The target is a DUF3828 domain-containing protein from Campylobacter.

Target sequence: MKKALFFIICAILSASGSDVNSAKNSANDARISLVKSLYIKDTYFGDHKNALSASFRSVLMQDEASAGEGEVGCLDYDPIIGGQDVCDDAKYDFELGQRDTVVVTQTCPYGAQTIIYKLVRSGGDYKIDDIYDQDPSSGRAFSVKNQILNCLNQSKEHQ

Starting binder: GEELVEKFGVFFSHPMVQQILRDAREGENSESESRWAIRRVARQVRFISMREGVPFGIVQRFKRLRRENRDRPFELLDLFYDLLDAVERR

Structure prediction before any mutation:
Amino acid sequence: MKKALFFIICAILSASGSDVNSAKNSANDARISLVKSLYIKDTYFGDHKNALSASFRSVLMQDEASAGEGEVGCLDYDPIIGGQDVCDDAKYDFELGQRDTVVVTQTCPYGAQTIIYKLVRSGGDYKIDDIYDQDPSSGRAFSVKNQILNCLNQSKEHQ
Amino acid sequence: GEELVEKFGVFFSHPMVQQILRDAREGENSESESRWAIRRVARQVRFISMREGVPFGIVQRFKRLRRENRDRPFELLDLFYDLLDAVERR
């Protein structure tokens, strides 16, 4: 009799435990899920335009239009992996950051890189508004959106 | 050549770029490791360019060098070693 009641009480307490709920909420967080979707095997950043905010997509469209057909524009690398190649055994850690950010650590046998995704809500969904590449030497994070915009402006000035 | 040393000195005199290249040179590098080292250098070049306000033409020349050698990572990395050595001689 008392063992059955104790079991029910333990199950209730486990279901309401803040640490367990916190871990589940983090793992099931819509922001984490959105950013994880960028890392589907055999895809690259250009395949994920629907995951981007209207603002970020507009910047990418301007960059693509500024390049000649078949040419590379101001964004000449894949910002999801910080380069053009990914190591075969890459491991990814996804953590919520402050102010609607997701921090991704890519670990390879020969190094690690940190990429920070800035998210916004748009029409009830999260969208990626910017990507930040963190410079390990200075600790500063550089906006991919602003990098493209600055390059586009500089390109127009040298016409 | 001498033109590349003059243009890219701002990049190849930077301590982080030099450390990446010294570490890479000390190892025997597979193609994957060579591409990784090149990627790390290029990432630092982007940071330096934004931080230091490097002239647009110099940034574009570096992008073109990488594009021209996309399929030749060992040759590009050897060029980076030559640039490192040339900058250190100055």

All structures and outcomes here come from a computer model's assessment of the interface, so they are predictions rather than measurements.

## Mutant 1: p.Phe56Arg

With p.Phe56Arg, predicted affinity decreases relative to the starting binder, which remains the parent. Phe56, in binder helix 4, lies against target Gln154, Ser155 and His158. The model cannot place the mutant reliably, but a flat aromatic ring plausibly suits this helical surface better than a flexible, charged chain.

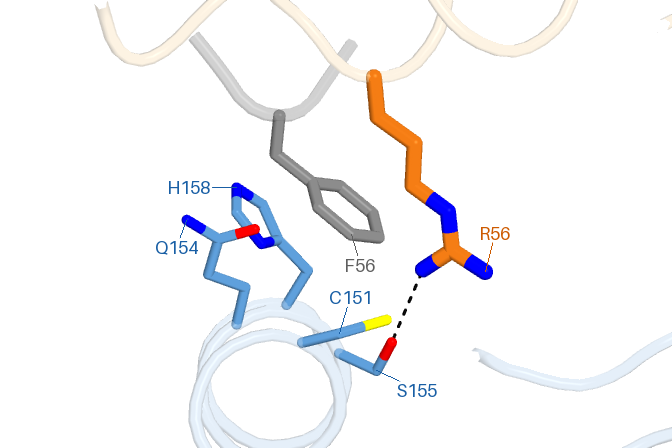
The p.Phe56Arg edit near target Gln154, Ser155 and His158, with the old side chain gray, the new one orange and target residues blue. Only one of the repeated predictions is pictured each time, with dashes for its possible hydrogen bonds; the text follows the consensus of the predictions, so the two can differ.

## Mutant 2: p.Arg40Gln

The helix 3 edit p.Arg40Gln brings a large predicted gain. Arg40 has no consistent partner, whereas Gln40 hydrogen bonds to target Gln113. Binder Gln60 also gains a hydrogen bond to the target's Val72 backbone, and binder Arg64 a salt bridge with target Glu71. The shorter, neutral amide may fit better and let helix 4 settle too. This mutant becomes the parent.

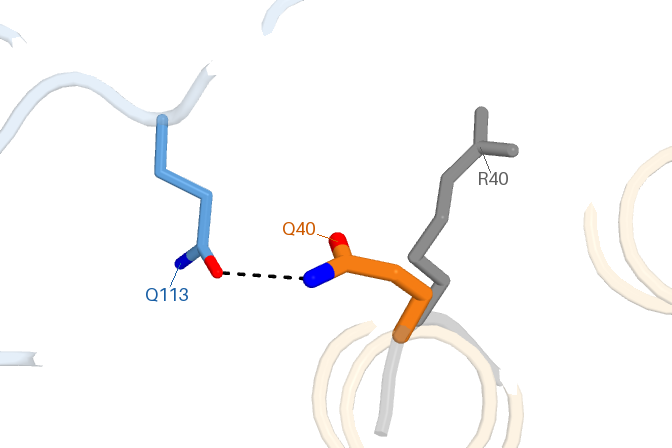
The p.Arg40Gln edit beside target Gln113.

## Mutant 3: p.Glu33Asp

The p.Glu33Asp mutant scores below the parent. In helix 3, Glu33 rests against target Tyr110; Asp33 hydrogen bonds to it instead, and binder Met16 loses contact with target Ser137. The charge is unchanged, so the likely cost is the missing methylene, which leaves less chain to lay against the ring.

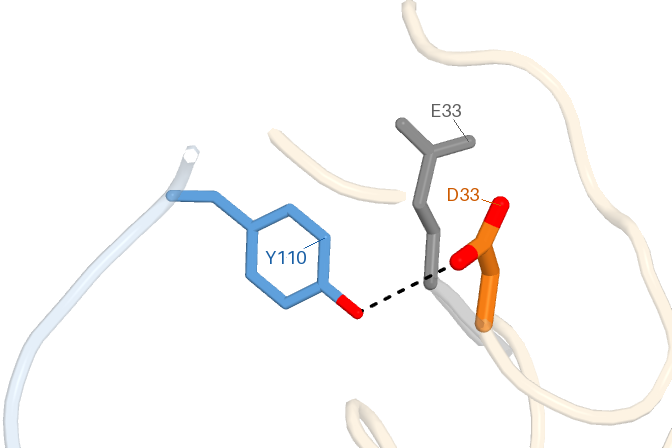
The p.Glu33Asp edit beside target Tyr110.

## Mutant 4: p.Arg67Pro

The modelled interface deteriorates sharply with p.Arg67Pro. Binder Arg67 touches target Val72 in the parent, and the mutant has no dependable docking. Proline lacks a backbone NH and may distort helix 4, so the loss could reflect helix damage as much as the missing contact.

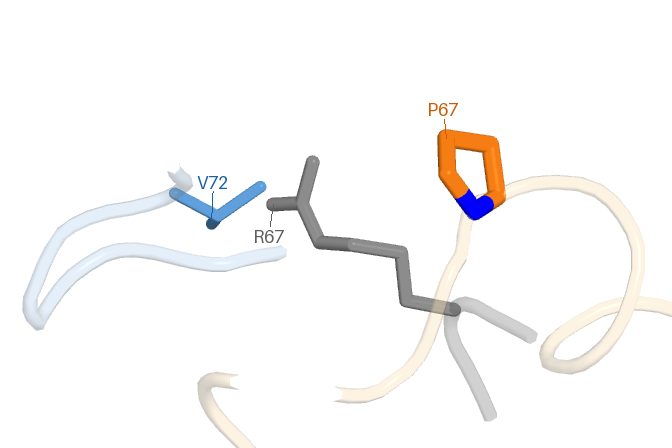
The p.Arg67Pro edit near target Val72.

## Mutant 5: p.Trp36Met

A large predicted loss follows p.Trp36Met in helix 3. Trp36 covers target Val86, Tyr110, Gly111 and Gln113, of which methionine keeps only Val86. Although binder Phe47 picks up target Gln134, binder Met16, Glu33 and Arg39 lose their respective contacts with target Ser137, Tyr110 and Gln113. The broad indole seems both to fill this patch and to position its neighbours.

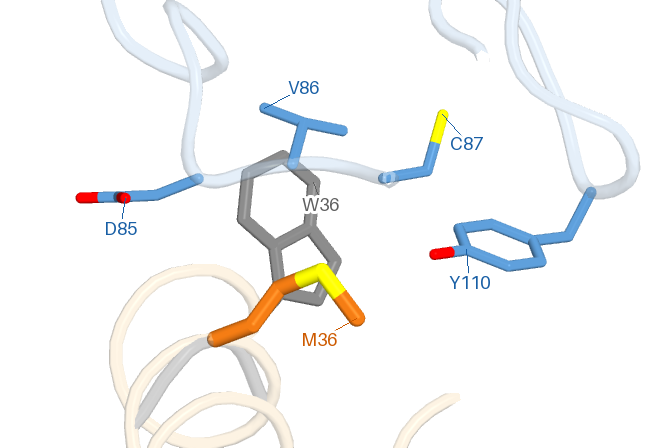
The p.Trp36Met edit near target Val86 and Tyr110, with the parent overlaid on the mutant's pose.

## Mutant 6: p.Phe56Asp

By the model, p.Phe56Asp makes the design less likely to bind. Asp56 retains none of the ring's packing with target Gln154, Ser155 and His158. Further along helix 4, binder Gln60 and Lys63 let go of target Val72, and binder Arg64 loses its salt bridge to target Glu71. Either charge at position 56 loses out, suggesting that the ring's nonpolar surface is what matters.

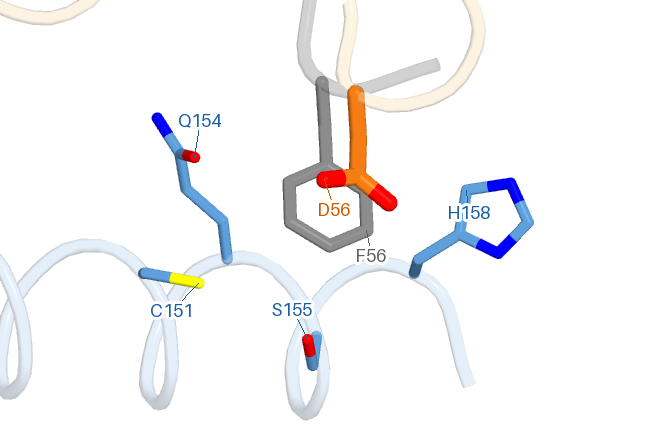
The p.Phe56Asp edit facing target Cys151, Gln154, Ser155 and His158.

## Mutant 7: p.Arg46Glu and p.Arg64Lys

Together, p.Arg46Glu and p.Arg64Lys score far below the parent. Binder Arg46, in helix 3, leans on target Tyr77 and forms a salt bridge with target Asp133, while Arg64 in helix 4 pairs with target Glu71. No trustworthy arrangement emerges for the mutant. Reversing a charge beside Asp133 looks more disruptive than exchanging one cation for another, but neither edit is tested alone.

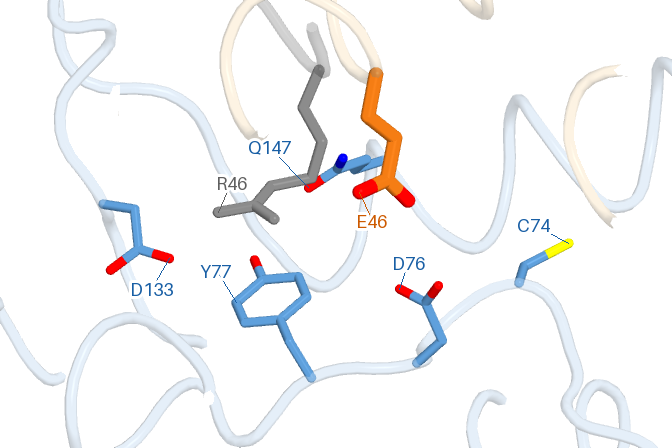
The p.Arg46Glu edit among target Asp76, Tyr77 and Asp133.

## Mutant 8: p.Arg39Leu

Predicted affinity decreases steeply with p.Arg39Leu. From helix 3, Arg39 contacts target Val86 and hydrogen bonds to target Gln106 and Gln113. Leucine only grazes target Ile81, Val86 and Gln113, and binder Gln60 loses its bond to the target's Val72 backbone. This site appears to need side-chain hydrogen bonds, which leucine cannot supply.

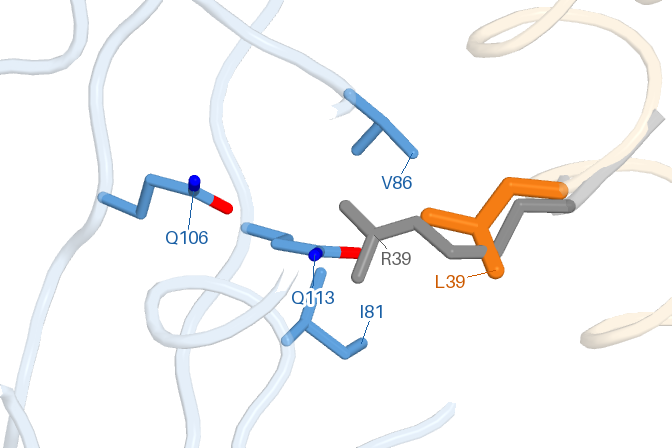
The p.Arg39Leu edit with target Ile81, Val86, Gln106 and Gln113.

## Mutant 9: p.Arg43Gln

The edit p.Arg43Gln causes a large predicted loss. Arg43, in helix 3, lies along target Gln113, forms a salt bridge with Asp133 and hydrogen bonds to the Gln134 backbone. Glutamine merely brushes target Gly82 and Gln113, probably lacking both the reach and the charge.

Binder Arg39 gains a bond to the target's Ile81 backbone, but binder Gln40 loses its bond to target Gln113, and binder Gln60 and Lys63 lose target Val72.

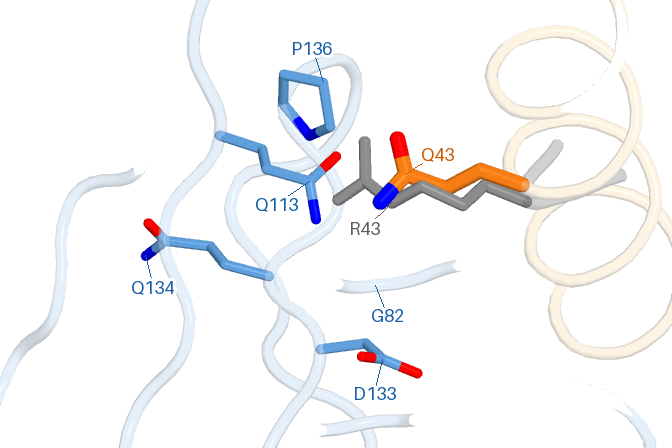
The p.Arg43Gln edit with target Gly82, Gln113, Asp133 and Gln134.

## Mutant 10: p.Trp36Leu

With p.Trp36Leu, the design is much less likely to bind, by the model. The mutant cannot be positioned with confidence, so there are no new contacts to interpret. Like methionine, leucine is presumably too small to span target Val86, Tyr110, Gly111 and Gln113, despite being hydrophobic.

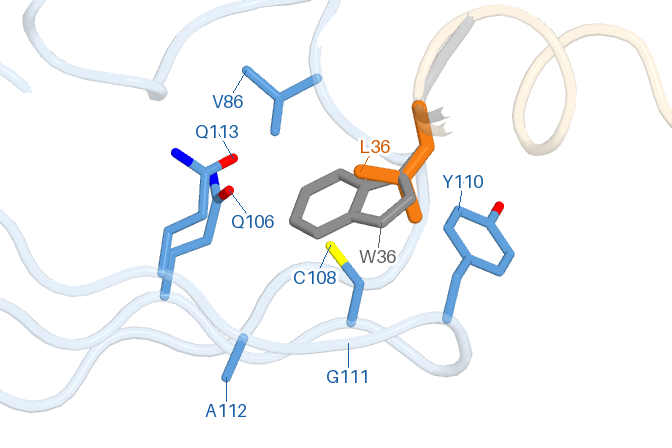
The p.Trp36Leu mutant overlaid on the parent's pose, near target Val86, Tyr110, Gly111 and Gln113.

## Mutant 11: p.Phe47Arg

The p.Phe47Arg mutant scores far below the parent. Phe47, in helix 3, sits against target Asp133, Asp135 and Phe142. Those aspartates might seem to invite arginine, yet the model finds no convincing way to dock it. Binder Arg43, Arg46 and Arg51 already pair with them, so another cation may add little while sacrificing aromatic packing.

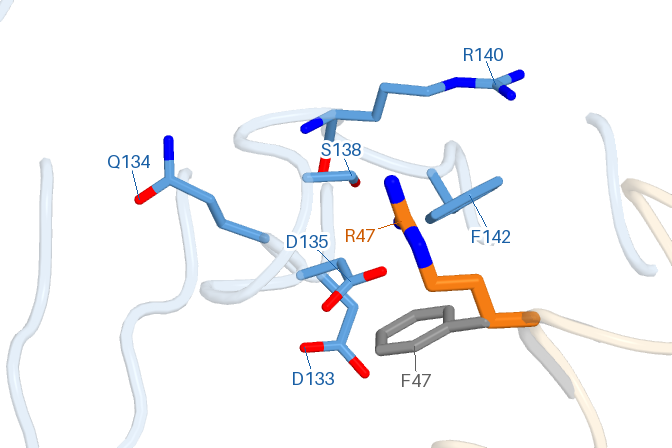
The p.Phe47Arg mutant overlaid on the parent's pose, near target Asp133, Asp135 and Phe142.

## Mutant 12: p.Phe47Trp

Under p.Phe47Trp, the modelled interface deteriorates greatly. Tryptophan keeps target Asp133, Asp135 and Phe142 and adds Gln134, so the local contacts do not explain the result. Elsewhere, binder Met16 loses target Ser137 and binder Arg39 loses its bond to target Gln113, perhaps because the larger ring shifts the binder.

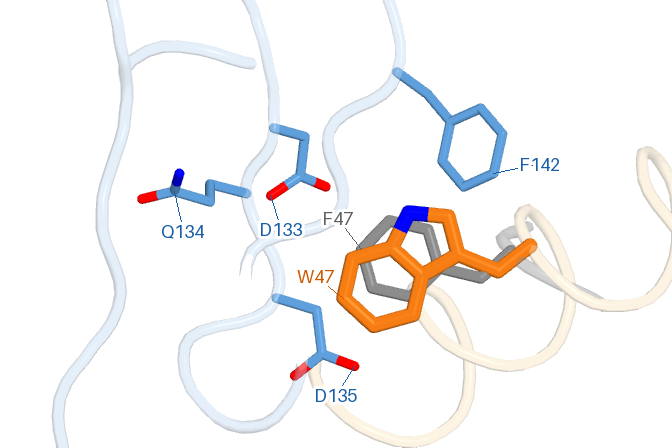
The p.Phe47Trp edit against target Asp133, Gln134, Asp135 and Phe142.

## Mutant 13: p.Glu33Arg

Predicted affinity increases with p.Glu33Arg. Both side chains rest against target Tyr110, so the contacts alone give no reason. Arginine's long chain and cationic tip may suit the aromatic ring, which would fit the loss seen with the shorter aspartate. The new parent carries this edit along with p.Arg40Gln.

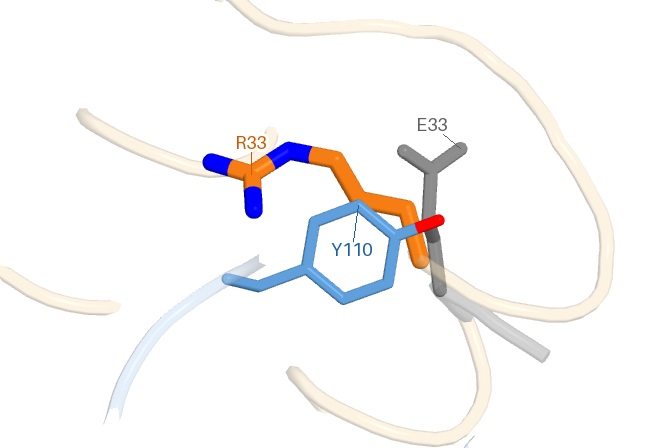
The p.Glu33Arg edit beside target Tyr110.

## Mutant 14: p.Arg43Leu

The result of p.Arg43Leu is a large predicted loss. Leucine touches target Asp133 but gives up the salt bridge, the Gln134 backbone bond and the Gln113 packing. Binder Arg46 also loses its salt bridge to target Asp133, although binder Phe47 gains contact with target Gln134. Neither a polar nor a hydrophobic neutral residue replaces Arg43, which points to a need for its long, charged side chain.

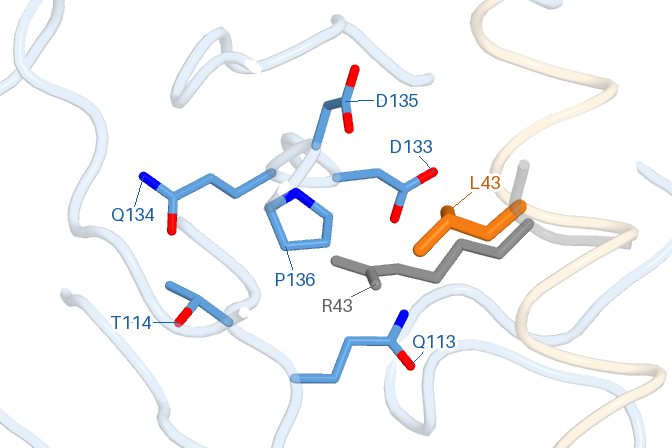
The p.Arg43Leu edit with target Gln113, Asp133 and Gln134.

## Mutant 15: p.Arg39Asp and p.Gly57Glu

The modelled interface improves when p.Arg39Asp and p.Gly57Glu are combined, and both are kept. In this parent, binder Arg39 hydrogen bonds to target Gln106, Gln113 and the Asp85 backbone. Asp39 instead nestles against target Gly83 and bonds to the backbone of Gln84 and Asp85, despite the latter's nearby negative charge. A short carboxylate is well suited to accepting hydrogen bonds from a loop's NH groups.

Binder Arg46 gains a bond to the target's Gly82 backbone, binder Arg66 one to target Gln84, and binder Phe47 a contact with target Gln134. In helix 4, Gly57 only skims target His158 and Glu57 has no lasting partner. The contacts hint at Asp39, but the gain cannot be assigned to either edit alone.

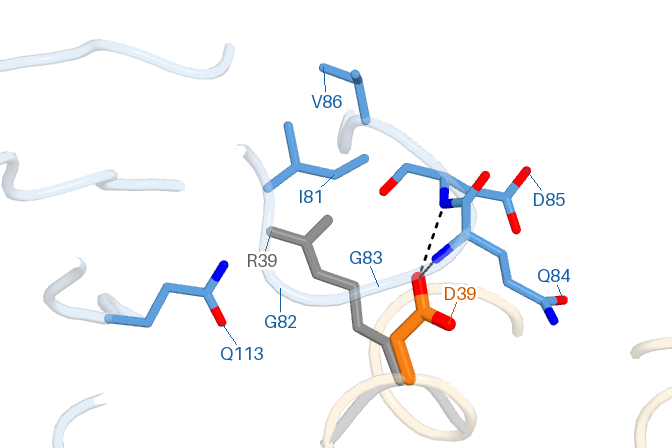
The p.Arg39Asp edit with target Gly83, Gln84, Asp85 and Gln113.

## What the predictions favor

The best design carries p.Glu33Arg, p.Arg39Asp, p.Arg40Gln and p.Gly57Glu. It scores far above the start, and its interface is modelled with confidence.

Final binder: GEELVEKFGVFFSHPMVQQILRDAREGENSESRSRWAIDQVARQVRFISMREGVPFEIVQRFKRLRRENRDRPFELLDLFYDLLDAVERR

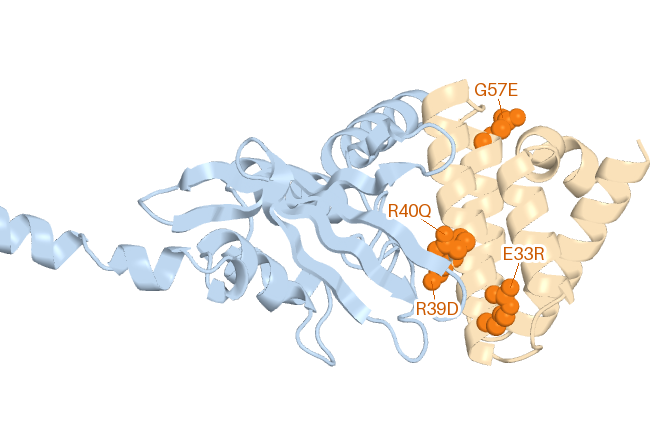
The final complex, with the target pale blue, the binder pale orange and side chains that differ from the start as orange spheres.

Binder helix 3 carries most of the interface. The predictions favor Trp36 spread across the target's Tyr110 region, Phe47 against target Phe142, and Arg43 paired with target Asp133. Binder Arg46 shares that aspartate and probably needs its charge too, though the evidence comes from a double edit.

Around this core, the model prefers a long side chain, arginine, at binder position 33 and a neutral amide at 40. Position 39 seems to need hydrogen bonding, with aspartate scoring best in the company of Glu57. Helix 4 adds support through Phe56 against the target's C-terminal helix.

The predictions argue against shrinking binder Trp36, enlarging or charging Phe47, neutralizing Arg43, and placing leucine at 39, a charge at 56 or proline at 67. Although this target surface is rich in aspartates, they favor positive charge only at particular sites, with the binder's aromatic contacts left intact.